# Substitutions at a nanobody interface with a tail fiber protein

The target was a tail fiber protein, or possibly a single domain of one. The site on it comprised a short helical stretch and the surrounding loops, and the binder was a 122-residue nanobody.

Target sequence: MDKKRLKSALSRDLDNQVYDETEEGIYFPRHGVMASGEYFDRINGGEWQRTPNLITKEGRIDAINTYIGSKAKPVGFYLALFSGAAAPADNWTAANFATVASEIVSLSEGYTLPTRAQFISTNATVDTFIDNMANVARLTIATASQLNVTGTALLTNSARGGTTGVLVSATKYPAARTFQDGDTYDVGYRFALTS

Starting nanobody: QVQLQESGGGLVQAGGSLRLSCAASGTFYNISNMGWYRQAPGKERELVASITRDGRANYADSVKGRFTISRDNAKNTVYLQMNSLKPEDTAVYYCAVVDLVDPRTNPIDTYWGQGTQVTVSS

Modelled complex:
Amino acid sequence: MDKKRLKSALSRDLDNQVYDETEEGIYFPRHGVMASGEYFDRINGGEWQRTPNLITKEGRIDAINTYIGSKAKPVGFYLALFSGAAAPADNWTAANFATVASEIVSLSEGYTLPTRAQFISTNATVDTFIDNMANVARLTIATASQLNVTGTALLTNSARGGTTGVLVSATKYPAARTFQDGDTYDVGYRFALTS
Amino acid sequence: QVQLQESGGGLVQAGGSLRLSCAASGTFYNISNMGWYRQAPGKERELVASITRDGRANYADSVKGRFTISRDNAKNTVYLQMNSLKPEDTAVYYCAVVDLVDPRTNPIDTYWGQGTQVTVSS
Repeated sequence: MDKKRLKSALSRDLDNQVYDETEEGIYFPRHGVMASGEYFDRINGGEWQRTPNLITKEGRIDAINTYIGSKAKPVGFYLALFSGAAAPADNWTAANFATVASEIVSLSEGYTLPTRAQFISTNATVDTFIDNMANVARLTIATASQLNVTGTALLTNSARGGTTGVLVSATKYPAARTFQDGDTYDVGYRFALTS
Repeated sequence: QVQLQESGGGLVQAGGSLRLSCAASGTFYNISNMGWYRQAPGKERELVASITRDGRANYADSVKGRFTISRDNAKNTVYLQMNSLKPEDTAVYYCAVVDLVDPRTNPIDTYWGQGTQVTVSS
């Protein structure tokens, strides 16, 4: 009769999960698979900053279709920078990203790599995450005065300002990053499945 | 519903100029970023230029210094002044307009124009 005291506002796994007993009743931890992601960034080799992502609806659909469905894996994944004021929305897509986010697309007021930065990952082995932290994307900033970056995104197409492929995830930083000409910018992303 | 009306395309000789316009009308909450994209035959649609509500412009490298984006917020109209046109600029040009439904929670609507042809002859 473990479930008669469960609060309707608290969700816990009832039958197959680890639980604790107390004098007030039985607590059941919630179990399921959660997808999460986190962006890492640093300027000029400084301290890493970490920002939780939004995995877009387009990104979640693509993940399901390529994992269990019949869709071919994307050829590659690429990190883009943006300068817009809007925070990521679930209905951001690769098609609208460049305008919605004010993607940084210039070699002279942006970064000197002519494409979005390739996400070069290491496959998971023991832990259930994948990232590029062994091979971070390093960008060189170019600007006539000052460049501001408000966030980062992961896409399946390398073309800056492009509209094809999938927008997998994005984040807006709590505070904009400010750059001078010639600054280096390291960008990482971690995707995890947890239970 | 937002409707977009693009105008100003056409045929022009290399080195010439064109000015594109895109006017947004209908029901919207808060028009924010606007932009121009182009698609040449056999190529992907690509960003040409975008502009924020406060007038910060962003240009593809291939057009920087030749094209100028501007907007009139009272008319919800975005413009693309295209100078020193090259045959490589030949494409269908599309207006894009973002409406921010809720500035706190991020729902957005993006609207696309029907496209206007620009042809640059050598």

Residues are numbered sequentially along each chain, without an antibody numbering scheme. All structures and effects on binding were computational judgements from a model of the interface, and none was measured. Each variant was made from the running best and compared with it.

## The CDR loops across the site

When we introduced Asn58 to Ser in CDR2 and Asn106 to Thr in CDR3, we saw much looser predicted binding. Asn58 had hydrogen-bonded to the backbone of target Glu103, while Asn106 had lain against target Ala87, Pro88 and Ala89 and bonded to the Pro88 backbone. The shorter hydroxyl side chains may have lacked the reach, but the variant could not be placed reliably and neither substitution could be singled out.

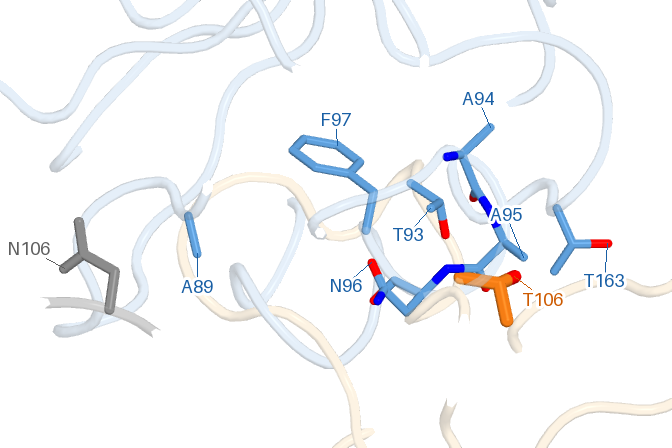
Asn106 to Thr, overlaid on the earlier pose near target Ala89, Asn96 and Thr163, with the old side chain gray, the new one orange and target residues blue. Only one of the repeated predictions is pictured each time, with dashes for its possible hydrogen bonds; the description keeps to bonds found in a majority of the models.

As a result of Asn33 to Asp in CDR1 and Ser50 to Thr in CDR2, much of the predicted affinity was lost. Asn33 had rested on target Thr99 and hydrogen-bonded to Ser102 and the backbone of Thr99 and Val100, whereas Ser50 had only grazed Thr99. No dependable pose emerged. Aspartate cannot donate hydrogen bonds as an amide does, which offered one possible explanation.

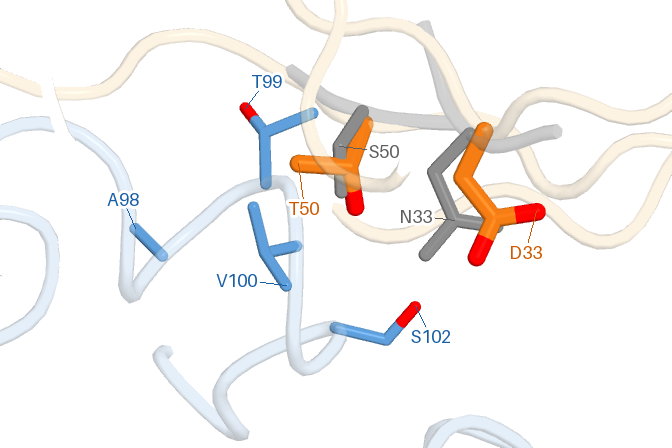
Asn33 to Asp and Ser50 to Thr, overlaid on the earlier pose beside target Ala98, Thr99, Val100 and Ser102.

After Ser50 to Asn and the CDR3 substitution Ile108 to Arg, predicted affinity was far lower. Ile108 had leaned on target Trp92, with its backbone bonded to target Asn91. A long, charged arginine plausibly suited that surface poorly, although the pose was uncertain and the larger residue at position 50 may have contributed.

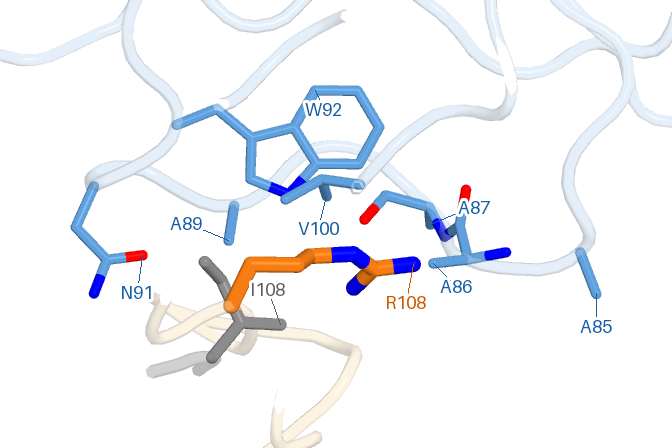
Ile108 to Arg, overlaid on the earlier pose near target Asn91, Trp92 and Val100.

Introducing Leu100 to Ile and Thr110 to Tyr, both in CDR3, gave much looser modelled binding. Leu100 had made no lasting contact, but Thr110 had both touched and hydrogen-bonded to target Asn96. Tyrosine carries its hydroxyl much farther out and may have spoiled that fit, though an unresolved pose and the paired substitution left this open.

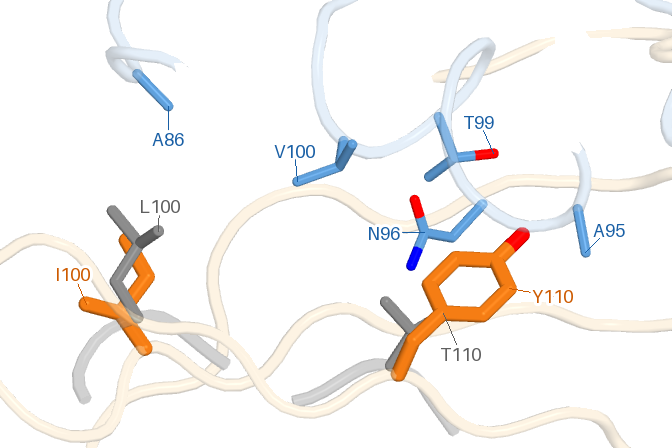
Leu100 to Ile and Thr110 to Tyr near target Ala95, Asn96 and Val100.

As a result of Ile108 to Tyr alone, predicted affinity fell sharply. The contacts with target Asn91 and Trp92 gave way to an ill-defined complex, suggesting that a broad aromatic ring could not stand in for a compact aliphatic group.

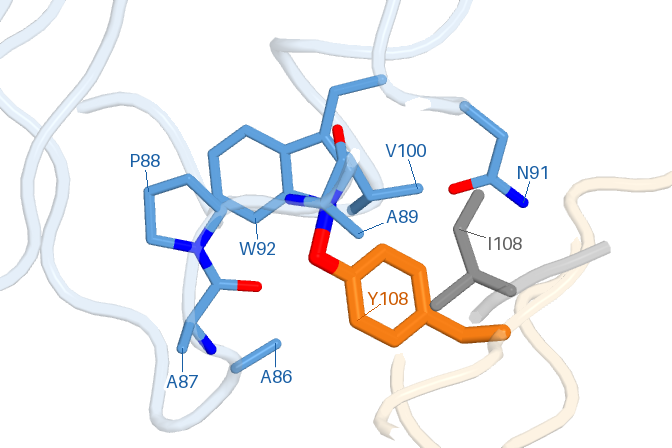
Ile108 to Tyr beside target Asn91, Trp92 and Val100.

After Asn33 to Val, computed affinity was far lower, and the binder had no settled placement. Valine is similar in size but has no polar side-chain atoms, so Asn33's hydrogen bonds to target Thr99, Val100 and Ser102 probably mattered. The starting design remained the running best.

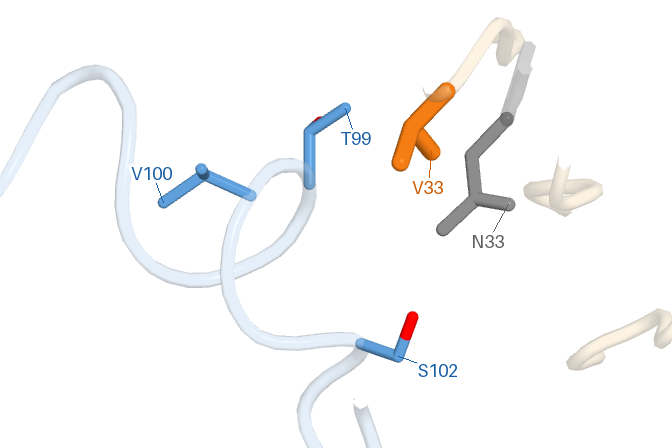
Asn33 to Val facing target Thr99, Val100 and Ser102.

## Around target Thr99 and Glu103

When we introduced Tyr29 to His and Met34 to Ala in CDR1, we saw tighter predicted binding. Position 29 had no stable contact before or after, and position 34 continued merely to brush target Thr99. In the framework, Glu44 stopped packing against target Thr164 and Arg45 lost its backbone bond to target Thr163. The contacts did not explain the gain, and neither substitution could take sole credit. Both were carried forward in the new running best.

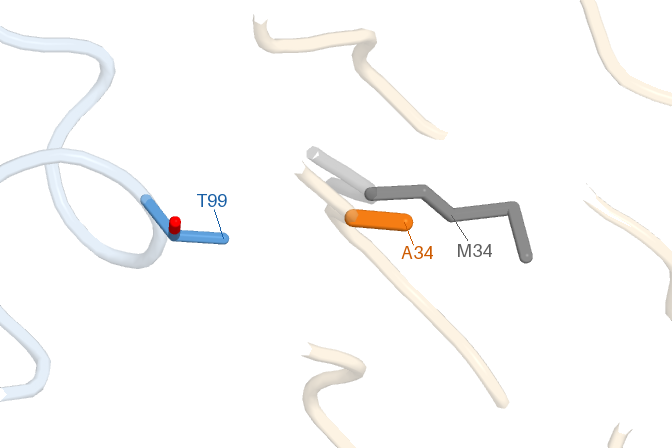
Met34 to Ala near target Thr99.

As a result of Val98 to Thr in CDR3, predicted affinity dropped steeply. Val98 had packed against target Val100, and the variant found no trustworthy pose. Threonine keeps the shape while exchanging a methyl for a hydroxyl, which implied that this contact needed to be nonpolar.

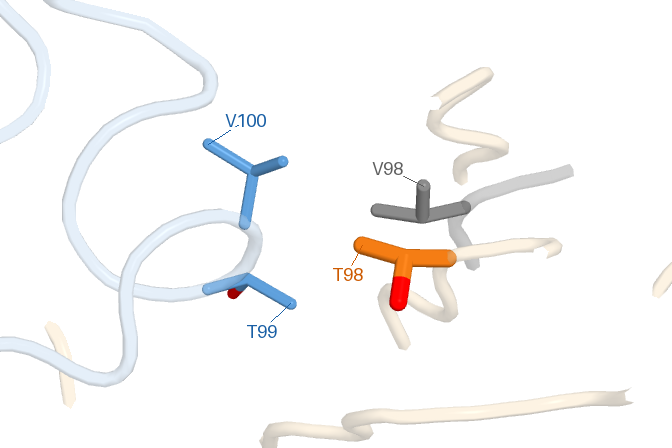
Val98 to Thr beside target Thr99 and Val100.

After Asn58 to Lys, modelled affinity was much lower and the placement unreliable. Although lysine might seem to complement target Glu103, Asn58 had bonded to that residue's backbone. An amide of the right length was apparently more useful than an opposite charge.

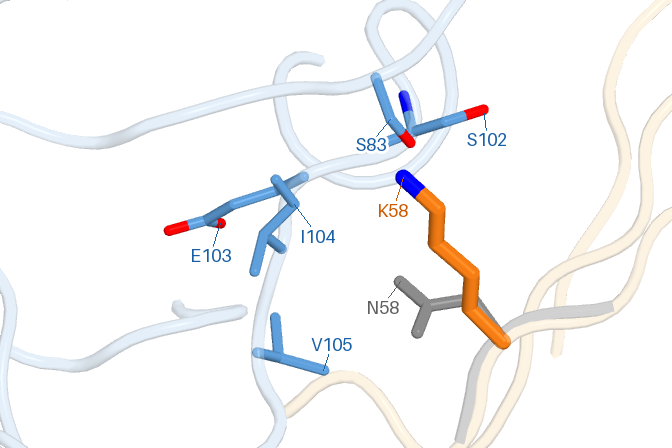
Asn58 to Lys, overlaid on the earlier pose near target Ser102, Glu103 and Val105.

## The Ala87–Trp92 loop and the adjoining helix

Introducing Asn106 to Gly left predicted binding about steady. In the running best, Asn106 bonded to the backbone of target Ala87, whereas glycine only skimmed Ala89. The Glu44 and Arg45 contacts with target Thr164 and Thr163 returned. The asparagine therefore seemed dispensable, but the variant was not adopted.

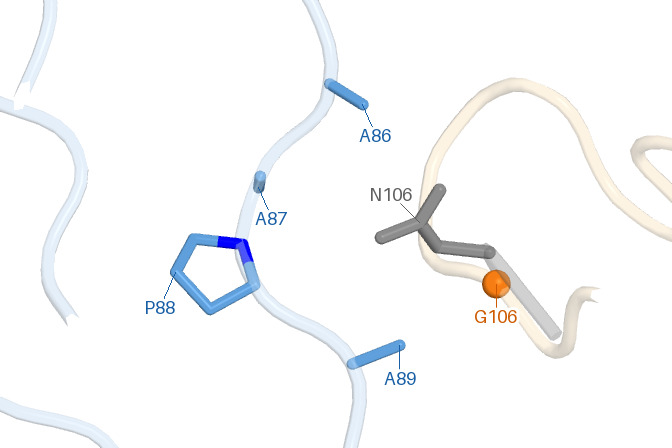
Asn106 to Gly beside target Ala87, Pro88 and Ala89.

As a result of Asn106 to Tyr, much of the computed affinity was lost, along with any clear pose. Since glycine had been tolerated, the ring's bulk or its effect on the loop was a likelier cause than the missing bond to target Ala87.

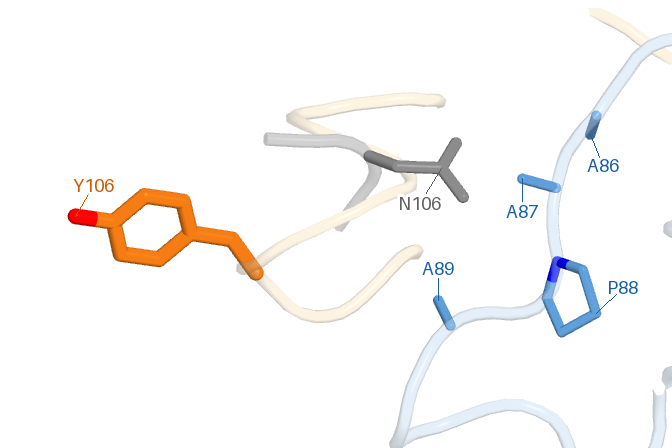
Asn106 to Tyr, overlaid on the earlier pose near target Ala87, Pro88 and Ala89.

After Gly35 to Glu in CDR1 and Tyr59 to Val in CDR2, predicted affinity was far lower. Gly35 had lightly touched target Thr99, and Tyr59 had skirted target Val105 and Ser106. Glutamate may have crowded the helix, or valine may have unsettled the nanobody, but the doubtful pose could not distinguish these possibilities.

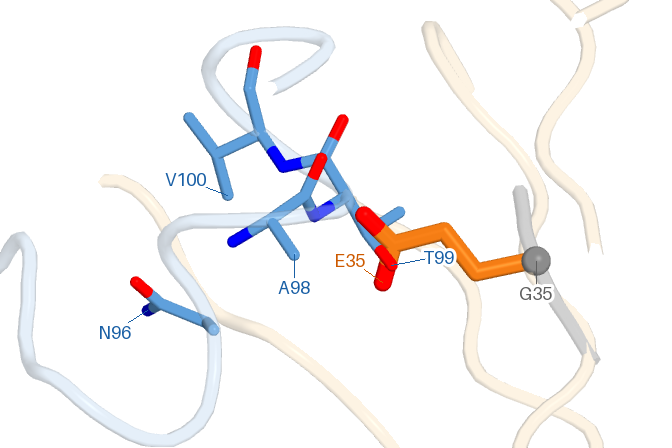
Gly35 to Glu, overlaid on the earlier pose near target Asn96, Ala98, Thr99 and Val100.

When we introduced Ile108 to Met, we saw looser predicted binding. The backbone bond to target Asn91 survived, but the packing against target Trp92 and Val100, both of which isoleucine touched in the running best, disappeared. Hydrophobicity alone seemed insufficient without the branched shape.

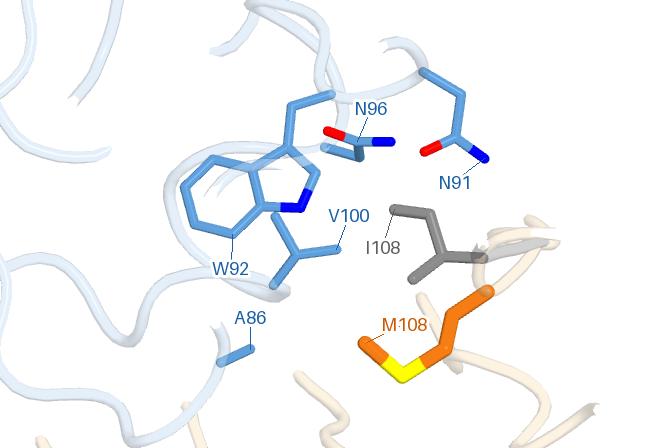
Ile108 to Met beside target Asn91, Trp92 and Val100.

As a result of Ile108 to Ser and Thr110 to Ser, modelled affinity declined greatly, and the complex was poorly defined. The substitutions removed carbon atoms from side chains that had met target Trp92 and Val100, and target Asn96, respectively. Reduced packing was a plausible cause, though their shares could not be separated.

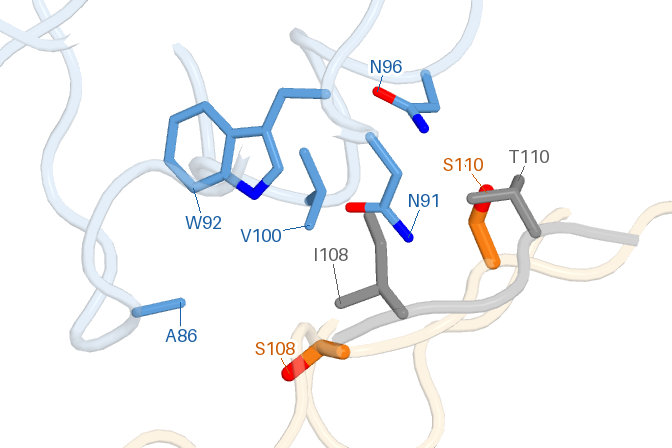
Ile108 to Ser and Thr110 to Ser near target Trp92, Asn96 and Val100.

After Asn33 to Ser and the CDR2 substitution Thr52 to Leu, predicted affinity was much lower, with no credible pose. Thr52 had made only glancing contact with target Ser102. Serine was perhaps too short to reproduce Asn33's bonds to target Thr99, Val100 and Ser102, although the added leucine could also have interfered.

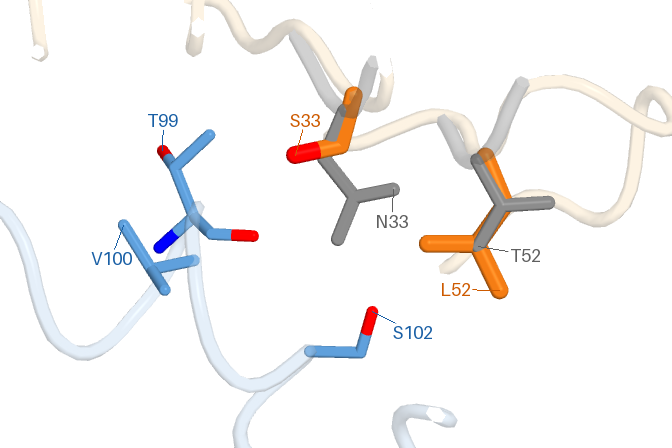
Asn33 to Ser and Thr52 to Leu, overlaid on the earlier pose beside target Thr99, Val100 and Ser102.

Introducing Ile108 to Gln gave far looser computed binding and an uncertain placement. Glutamine is unbranched near the backbone and polar at its tip, so it presumably could not replace isoleucine against target Trp92 and Val100.

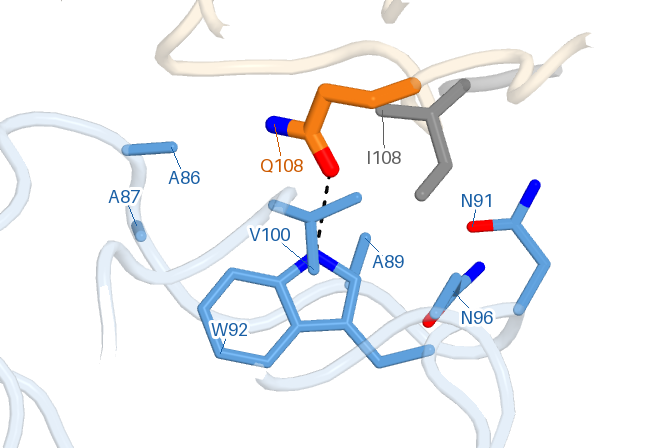
Ile108 to Gln near target Asn91, Trp92 and Val100.

As a result of Pro107 to Asp in CDR3, considerable predicted affinity was gained. Neither residue held a persistent contact with the target, although framework Lys64 gained a hydrogen bond to target Ser106. Removing proline's backbone restraint may have let the loop settle better, but the local contacts did not account for the effect. This variant became the running best.

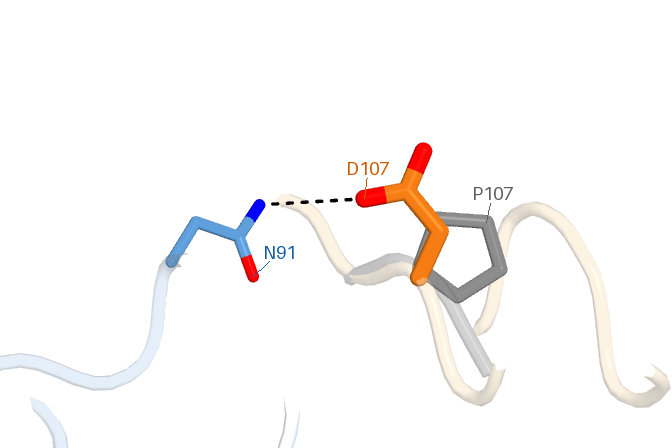
Pro107 to Asp near target Asn91.

## CDR2 beside target Ala98 and Ser102

After Ser50 to Thr alone, predicted affinity was higher, and the substitution was kept. Serine had no consistent contact in the running best, whereas threonine lightly touched target Ala98, Thr99 and Ser102, perhaps filling a small gap with its extra methyl. Meanwhile, Glu44 lost its bonds to target Asn157 and Thr164, and Arg45 its packing on target Thr163. The result suggested that Asn33 to Asp had caused the earlier paired loss, although the background had since changed.

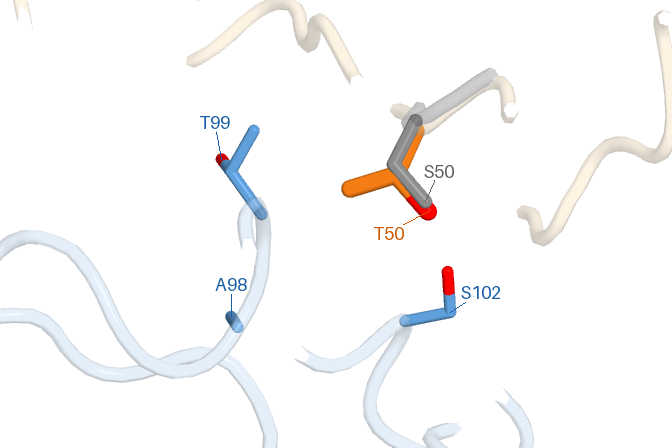
Ser50 to Thr beside target Ala98, Thr99 and Ser102.

## The interface as a whole

The overall best design carried Tyr29 to His, Met34 to Ala, Ser50 to Thr and Pro107 to Asp. It was predicted to bind far better than the starting design, with a confidently modelled interface.

Final nanobody: QVQLQESGGGLVQAGGSLRLSCAASGTFHNISNAGWYRQAPGKERELVATITRDGRANYADSVKGRFTISRDNAKNTVYLQMNSLKPEDTAVYYCAVVDLVDPRTNDIDTYWGQGTQVTVSS

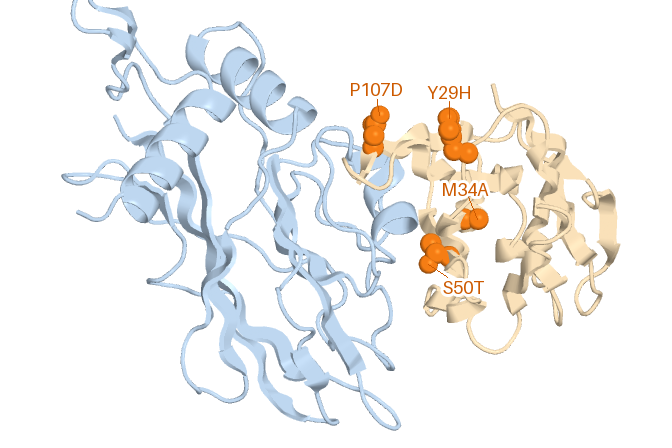
The final complex, with the target pale blue, the binder pale orange and side chains that differ from the start shown as orange spheres.

The predictions favored a binder that met the target's helix with short, closely fitted side chains. These were an amide at position 33 for target Thr99, Val100 and Ser102, a nonpolar valine at 98 for target Thr99 and Val100, and a branched isoleucine at 108 for target Trp92 and Val100. Asn58 suited the backbone of target Ser102 and Glu103. Thr110 paired with target Asn96, though it was never varied alone.

Other contacts in the final model went untested. Binder Tyr37 met target Thr99 and Thr163, Leu47 lay on target Val105 and Gly161, and Arg56 bonded to target Ser83. Binder Asp61 and Lys64 engaged the target's Ser106–Ser108 loop, with Asp61 also forming a salt bridge to target Arg160.

Predicted gains came from the margins of this interface: threonine at binder position 50, aspartate at 107, and His29 together with Ala34. The predictions disfavored losing the amides at 33 and 58, adding polarity at 98, placing a bulky ring at 106, and every replacement tried for Ile108.